Fitting a nanobody to an elongation factor domain

How does a protein grip a surface where oily side chains, polar groups and backbone lie side by side? It must cover the nonpolar patches without leaving buried polar atoms short of partners. That is the problem posed by this site, formed of strands and loops on a translation elongation factor EFTu/EF1A C-terminal domain-containing protein.

Target sequence: MQQGGKKTIPINIKYYVITQPMKGKSGDISSWSLVLNVQRCELLEPDQRVGFGKAYFLVEDAPSFLLKKGFTMNIYEGSKLVGKAEVL

Starting nanobody: EVQLVESGGGLVQAGGSLRLSCAASGFTVSSHLMTWYRQAPGKEREWVAAIDILGETYYADSVKGRFTISRDNSKNTVYLQMNSLKPEDTAVYYCNVKIFINNIPAGKYWGQGTQVTVSS

Backbone model:
């Protein structure tokens, strides 16, 4: 998983974010807590960073079935867009 | 304290319209995903519609084209405009918000519900 647009990316600790609204397993559309563990970070541009690591949804109803290679989603801190994640 | 108060339900003939209101207090409706659910007697609560912080709207297939969710931020209120009502829309309608603290779920809050009855 990768994210961008953040000045610093927490590394080797749990970093909690919220996804864009997506349909969960029960059919509810909601935003979902996503836990990121970024293990390394690279600078692609002067103002763009890419983190690499692992991610999982915090709650069972969250749409874990969507986490397939190539899937992308916007991630937020509260109402602030902080980046985009892509499943590798 | 988070509170949600639904109103606007009632008895209506099939093909008619109703507008439901959800007045919110203790939080700002434009800062959260606001959702309508419904529950018919003997059935599980069913997701109906949602409006997100960007104003994007989402609908269950059973109500697309007939129902419209909206909000008025100055009144801190969310609406559900229900058109072309059918007997199968008969249910208690609930407003819901999920609150996050530090991006972790902190609570789900429901209103008391408002009854909608659609006669054939």
């Amino acid at each position: 998983m990768q994210q961008g647009g953040k000045k610093t990316i927490p590394i080797n600790i749990k970093y909690y974010v919220i996804t864009q609204p997506m349909k969960g397993k029960s059919g509810d559309i909601s935003s979902w807590s996503l836990v990121l563990n970024v293990q390394r970070c690279e600078l692609l541009e002067p103002d763009q960073r890419v983190g690499f690591g692992k991610a999982y949804f915090l709650v069972e109803d969250a749409p874990s079935f969507l986490l397939k290679k190539g899937f992308t989603m916007n991630i937020y801190e509260g109402s602030k867009l902080v980046g985009k994640a892509e499943v590798l | 304290e988070v509170q949600l108060v639904e109103s606007g339900g009632g008895l209506v003939q099939a093909g008619g319209s109703l507008r439901l209101s959800c007045a919110a207090s203790g939080f700002t409706v434009s800062s959260h995903l606001m959702t309508w659910y419904r529950q018919a007697p003997g059935k599980e609560r069913e997701w109906v519609a949602a409006i997100d912080i960007l104003g994007e709207t989402y609908y269950a297939d059973s109500v697309k084209g007939r129902f419209t969710i909206s909000r008025d931020n100055s009144k801190n209120t969310v609406y559900l405009q229900m058109n072309s009502l059918k007997p199968e829309d008969t249910a208690v309608y609930y407003c819901n918000v999920k609150i996050f603290i530090n991006n972790i779920p902190a609570g789900k809050y429901w209103g008391q519900g408002t009854q909608v009855t659609v006669s054939s």

Residues are numbered sequentially along each chain, not by an antibody scheme. The structures here are models, so every effect on binding is computed rather than measured. Each mutant is made from, and compared with, the best design so far.

Mutant 1. The binder's Tyr58, in CDR2, rests on the target's Pro21 and Ile29, while Asn102 and Pro105 in CDR3 only graze the target. What does Tyr58→Leu/Asn102→Lys/Pro105→Lys do? Prediction: it ranks worse. No reliable pose emerges. Losing the aromatic ring could matter, as could adding two charges or loosening the loop.

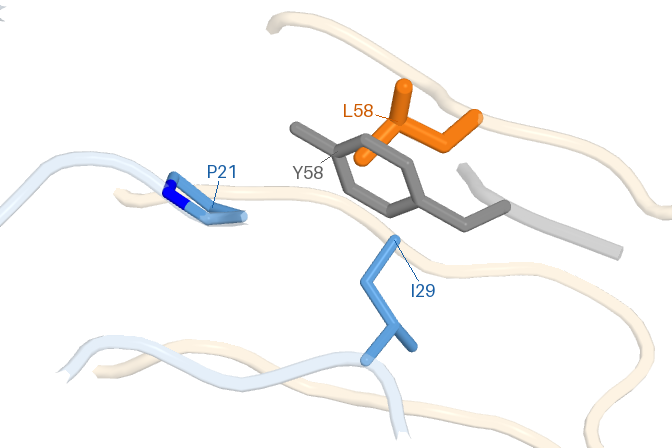
Tyr58→Leu beside Pro21 and Ile29, with the old side chain gray, the new one orange and target residues blue. In every panel, a dashed line is a polar contact in that particular model; only those that persist from model to model count as bonds in the text.

Mutant 2. In CDR1, the binder's Leu33 contacts the target's Ser30. Its Asn103 hydrogen-bonds to the backbone of the target's Tyr16 and Gly78, makes a backbone hydrogen bond with Ser33, and packs against Tyr16, Val17 and Ile18. How does Leu33→Met/Asn103→Ile fare? Prediction: it is very damaging, and the pose is uncertain. Isoleucine cannot form the amide's hydrogen bonds, a plausible cause.

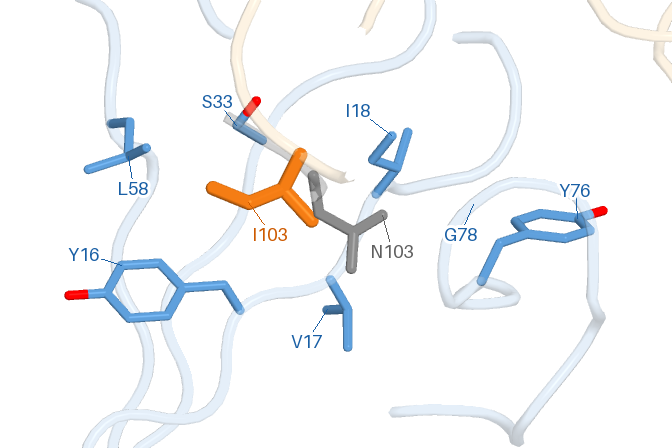
Asn103→Ile among the target's Tyr16, Val17, Ile18 and Gly78.

Mutant 3. The binder's Asn102 brushes the target's Tyr16, and Asn103 bonds to that residue's backbone. What follows from Asn102→Tyr/Asn103→Tyr? Prediction: the mutant is inferior by the score, with no dependable pose. Two large rings may be hard to fit where small amides sit.

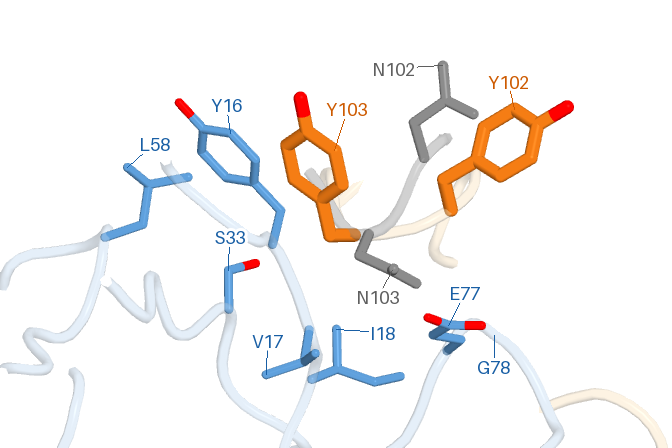
Asn102→Tyr/Asn103→Tyr near the target's Tyr16, Ile18 and Gly78.

Mutant 4. The binder's Ser31 (CDR1) has no lasting contact, Ile53 (CDR2) meets the target's Ser79, and Asn102 skims its Tyr16. What about Ser31→Asn/Ile53→Leu/Asn102→Gly? Prediction: it is advantageous, and all three substitutions are kept. Leu53 reaches the target's Tyr76 as well as Ser79, while Asn31 lightly touches Ser79 and Gly102 still skims Tyr16. The binder's framework Trp47 trades packing on the target's Asp28 for a hydrogen bond to the Gly27 backbone, and its Phe100 gains the target's Ser31. Leucine's branching may suit the tyrosine ring, though no substitution can be credited alone.

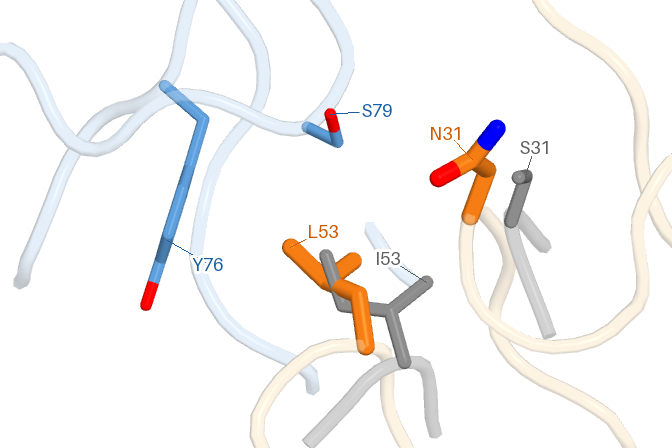
Ser31→Asn/Ile53→Leu beside the target's Tyr76 and Ser79.

Mutant 5. The binder's Leu33 now lies against the target's Pro21 and Ser30, Tyr58 covers Pro21 and Ile29, and Asn103 holds the backbone of Tyr16 and Gly78. Where does Leu33→Ile/Tyr58→His/Asn103→Gly rank? Prediction: far worse, and the model cannot settle on a pose. Glycine removes the bonding amide and histidine offers a smaller, more polar ring; either may contribute.

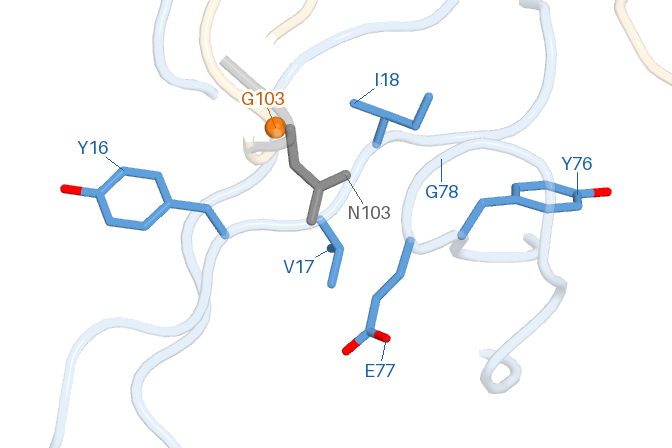
Asn103→Gly near the target's Tyr16, Val17, Ile18 and Gly78.

Mutant 6. The binder's Tyr58 sits on the target's Pro21 and Ile29, and Lys98 in CDR3 touches its Ser30. What is the effect of Tyr58→Phe/Lys98→Val? Prediction: it greatly impairs binding, leaving the pose in doubt. Phenylalanine keeps the ring, so the missing hydroxyl or the short, branched valine may be responsible. The contacts do not say which.

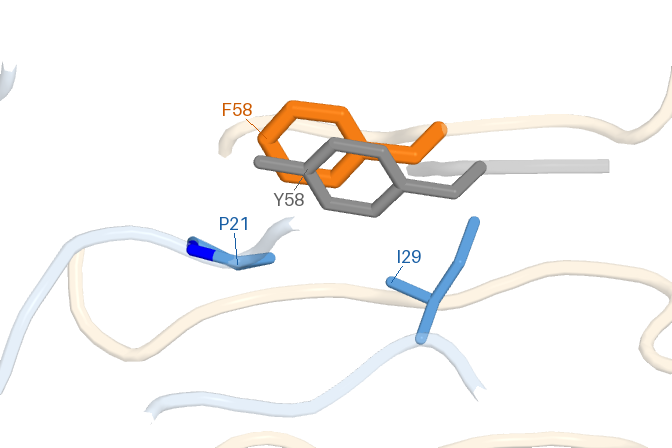
Tyr58→Phe beside the target's Pro21 and Ile29.

Mutant 7. The binder's Phe100, in CDR3, packs against the target's Ile18 and Ser31, and Tyr58 against Pro21 and Ile29. How does Tyr58→Ser/Phe100→Tyr compare? Prediction: it is very harmful, with no trustworthy pose. Serine gives up a broad packing face, and the new hydroxyl at 100 may lack room or a partner.

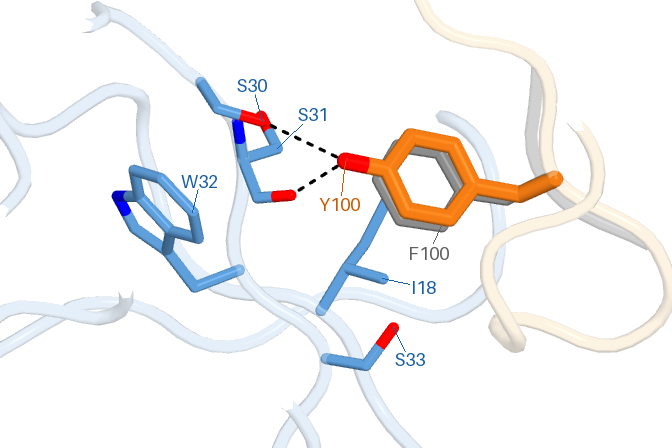
Phe100→Tyr near the target's Ile18, Ser31 and Trp32.

Mutant 8. The binder's Lys98 contacts the target's Ser30, and Ile104 in CDR3 leans on the target's Tyr16 and Leu58. What happens with Lys98→Tyr/Ile104→Phe? Prediction: the pair ranks much worse, and its placement is unclear. Rigid rings may fit poorly where the open-chain residues sit.

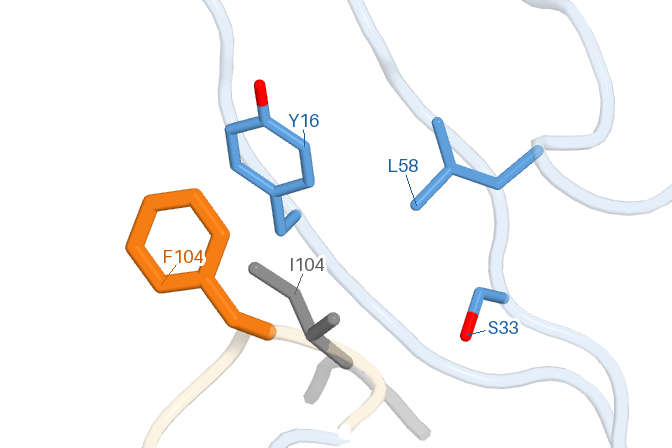
Ile104→Phe beside the target's Tyr16, Ser33 and Leu58.

Mutant 9. The binder's Leu33 meets the target's Pro21 and Ser30, and Asn103 bonds to its Tyr16 and Gly78. What comes of Leu33→Phe/Asn103→His? Prediction: the result is far inferior by the score and yields no firm pose. Histidine can hydrogen-bond, but perhaps not with asparagine's geometry, and phenylalanine may crowd the proline.

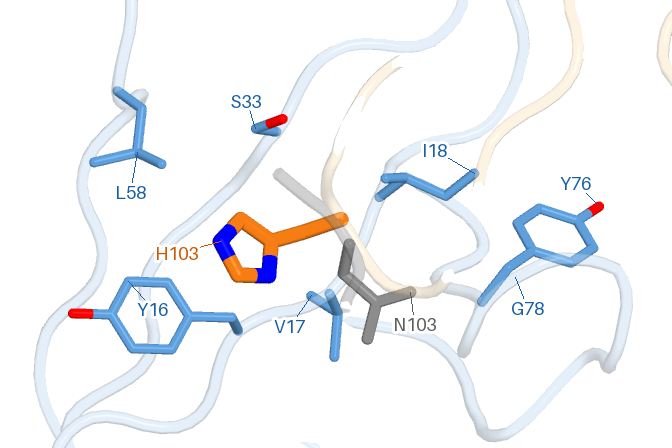
Asn103→His among the target's Tyr16, Val17, Ile18 and Gly78.

Mutant 10. The binder's Leu33 and Tyr58 share the target's Pro21, also touching its Ser30 and Ile29 respectively. What does Leu33→Glu/Tyr58→Ile bring? Prediction: it is severely damaging, and no convincing pose is found. A carboxylate against a nonpolar proline is probably costly, and the aromatic cover goes too.

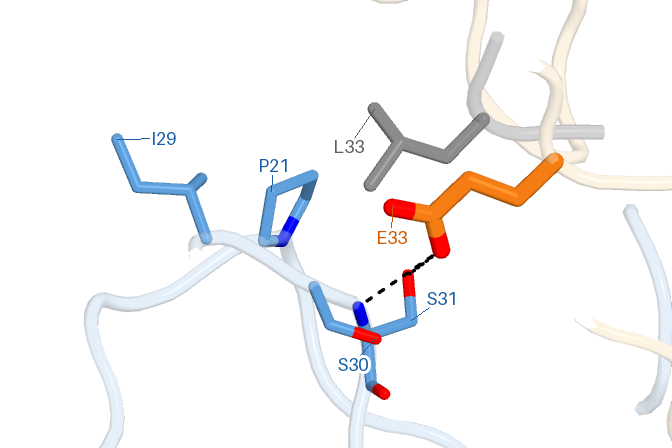
Leu33→Glu near the target's Pro21, Ile29 and Ser30.

Mutant 11. The binder's Asp52, in CDR2, lies against the target's Pro21, while Ile99 in CDR3 makes no persistent contact. How does Asp52→Tyr/Ile99→Met do? Prediction: it improves binding, and both substitutions carry forward. Tyr52 spans the target's Pro21 and Tyr76, whereas Met99 stays out of contact. The binder's Trp47 regains the target's Asp28, and Phe100 loses its Ser31. A ring likely suits proline and tyrosine better than a charge does, although Met99 could act indirectly.

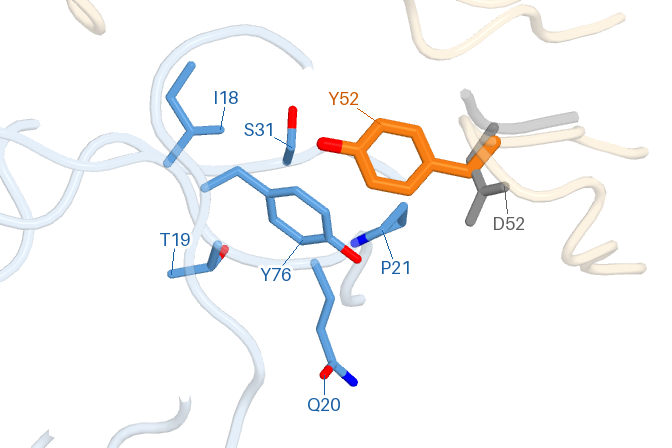
Asp52→Tyr near the target's Ile18, Pro21 and Tyr76.

Mutant 12. The binder's Phe100 covers the target's Ile18, and Ile104 its Tyr16 and Leu58. What is expected of Phe100→Ser/Ile104→Lys? Prediction: it ranks far worse, without a credible pose. Serine is probably too small to cover Ile18; the lysine's share cannot be separated.

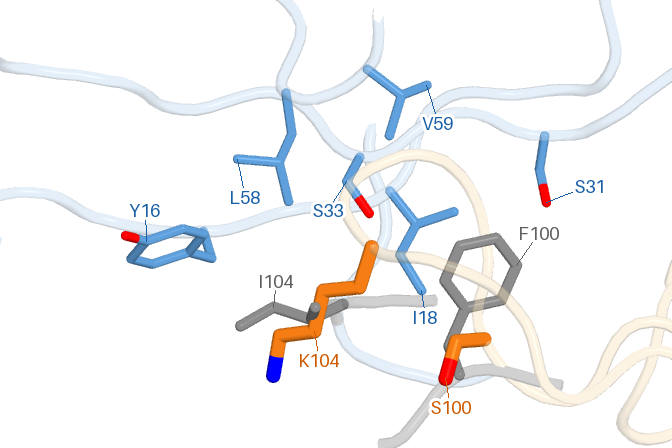
Phe100→Ser/Ile104→Lys laid onto the earlier design's pose, near the target's Tyr16, Ile18 and Leu58.

Mutant 13. The binder's Lys98 touches the target's Ser30, and Ile104 its Tyr16 and Leu58. What about Lys98→Gln/Ile104→Arg? Prediction: the pair is helpful, and both are retained. Arg104 keeps the same two partners, and Gln98 has no stable contact. The binder's Tyr37 loses its hydrogen bond to the target's Asp28, and Ala50 its packing on Ile29, so the contacts do not explain the gain. Arginine may lay its long chain along the patch while its charge stays in water.

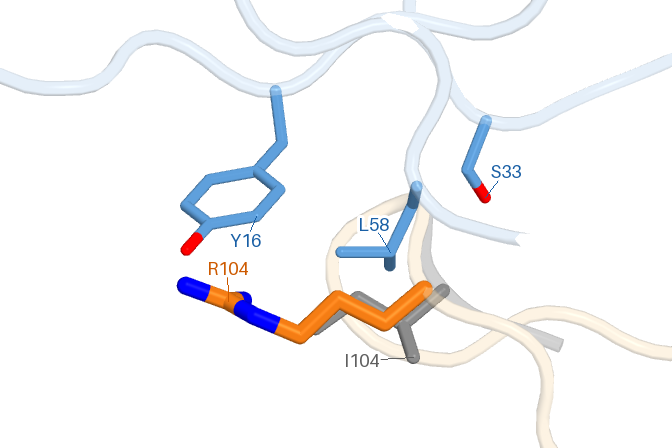
Ile104→Arg beside the target's Tyr16, Ser33 and Leu58.

Mutant 14. The binder's Tyr52 bridges the target's Pro21 and Tyr76, and Arg104 rests on its Tyr16 and Leu58. Where does Tyr52→Asn/Arg104→Leu land? Prediction: it is strongly harmful, and the pose is unresolved. Losing the ring may uncover Tyr76, but earlier designs manage with aspartate at 52 and isoleucine at 104, so the size of the drop is unexplained.

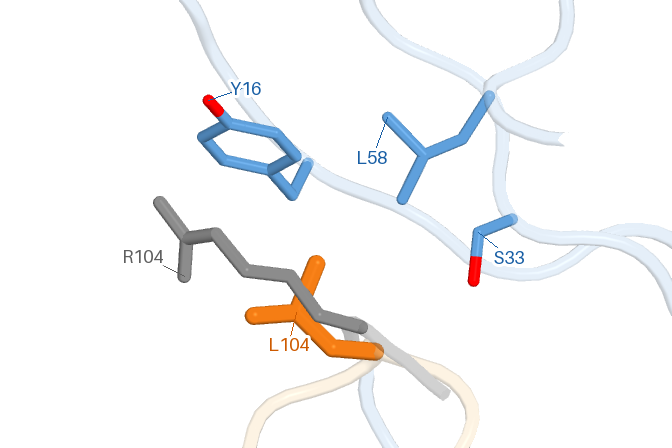
Arg104→Leu beside the target's Tyr16, Ser33 and Leu58.

Mutant 15. The binder's Tyr58 contacts the target's Pro21 and Ile29, Phe100 its Ile18, and Arg104 its Tyr16 and Leu58. How does Tyr58→Ile/Phe100→Lys/Arg104→Ile perform? Prediction: binding is greatly impaired, with no secure pose. Isoleucine at 104 works in earlier designs, so suspicion falls on the two lost rings and the charge beside Ile18.

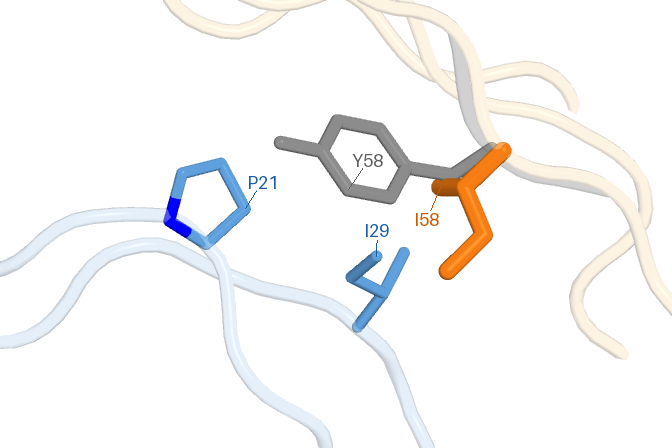
Tyr58→Ile laid onto the earlier design's pose, beside the target's Pro21 and Ile29.

Mutant 16. The binder's Tyr58 lies on the target's Pro21 and Ile29, and Asn103 bonds to the backbone of its Tyr16 and Gly78. What does Tyr58→Trp/Asn103→Ile do? Prediction: it ranks much worse, and no pose can be trusted. The amide's hydrogen bonds are again unavailable, and tryptophan may be too large.

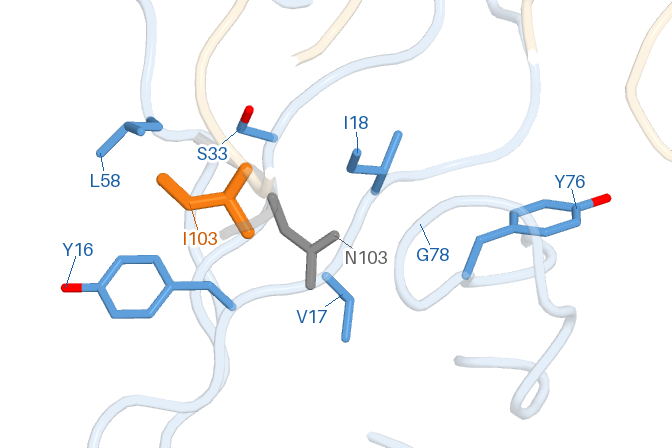
Asn103→Ile among the target's Tyr16, Val17, Ile18 and Gly78.

The best design overall is mutant 13, carrying Ser31→Asn/Asp52→Tyr/Ile53→Leu/Lys98→Gln/Ile99→Met/Asn102→Gly/Ile104→Arg. It ranks far better than the start, and its interface is predicted with confidence.

Final design: EVQLVESGGGLVQAGGSLRLSCAASGFTVSNHLMTWYRQAPGKEREWVAAIYLLGETYYADSVKGRFTISRDNSKNTVYLQMNSLKPEDTAVYYCNVQMFIGNRPAGKYWGQGTQVTVSS

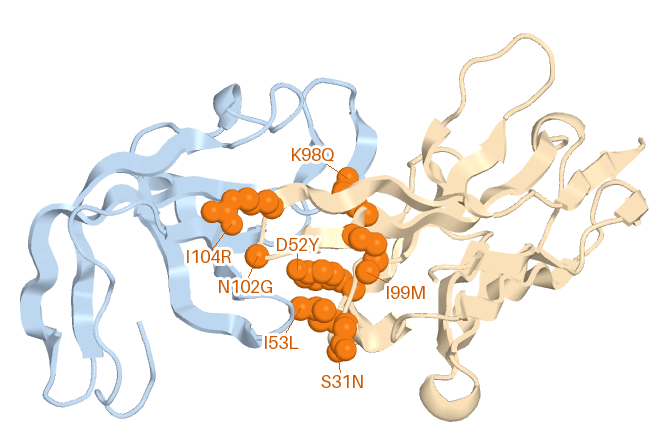
The whole final complex, with the target pale blue, the binder pale orange and side chains that differ from the start as orange spheres.

What does this target want from a binder? The predictions favor a small amide, Asn103, bonded to the backbone of the target's Tyr16 and Gly78. They favor nonpolar and aromatic cover around the target's Pro21, supplied by the binder's Leu33, Tyr52 and Tyr58, with Leu53 on the target's Tyr76 and Ser79, Asn31 against Ser79, and Phe100 on Ile18. The binder's Trp47 packs along the target's Lys23, Asp28 and Ile29 and bonds to Gly27. Against the target's Tyr16 and Leu58, the best design has arginine at 104, though isoleucine also serves.

The predictions argue against replacing the binder's Leu33, Tyr58, Phe100 or Asn103, even with similar residues, since every mutant that does so ranks worse. Each of those mutants carries several substitutions, so the case against any single one remains an inference.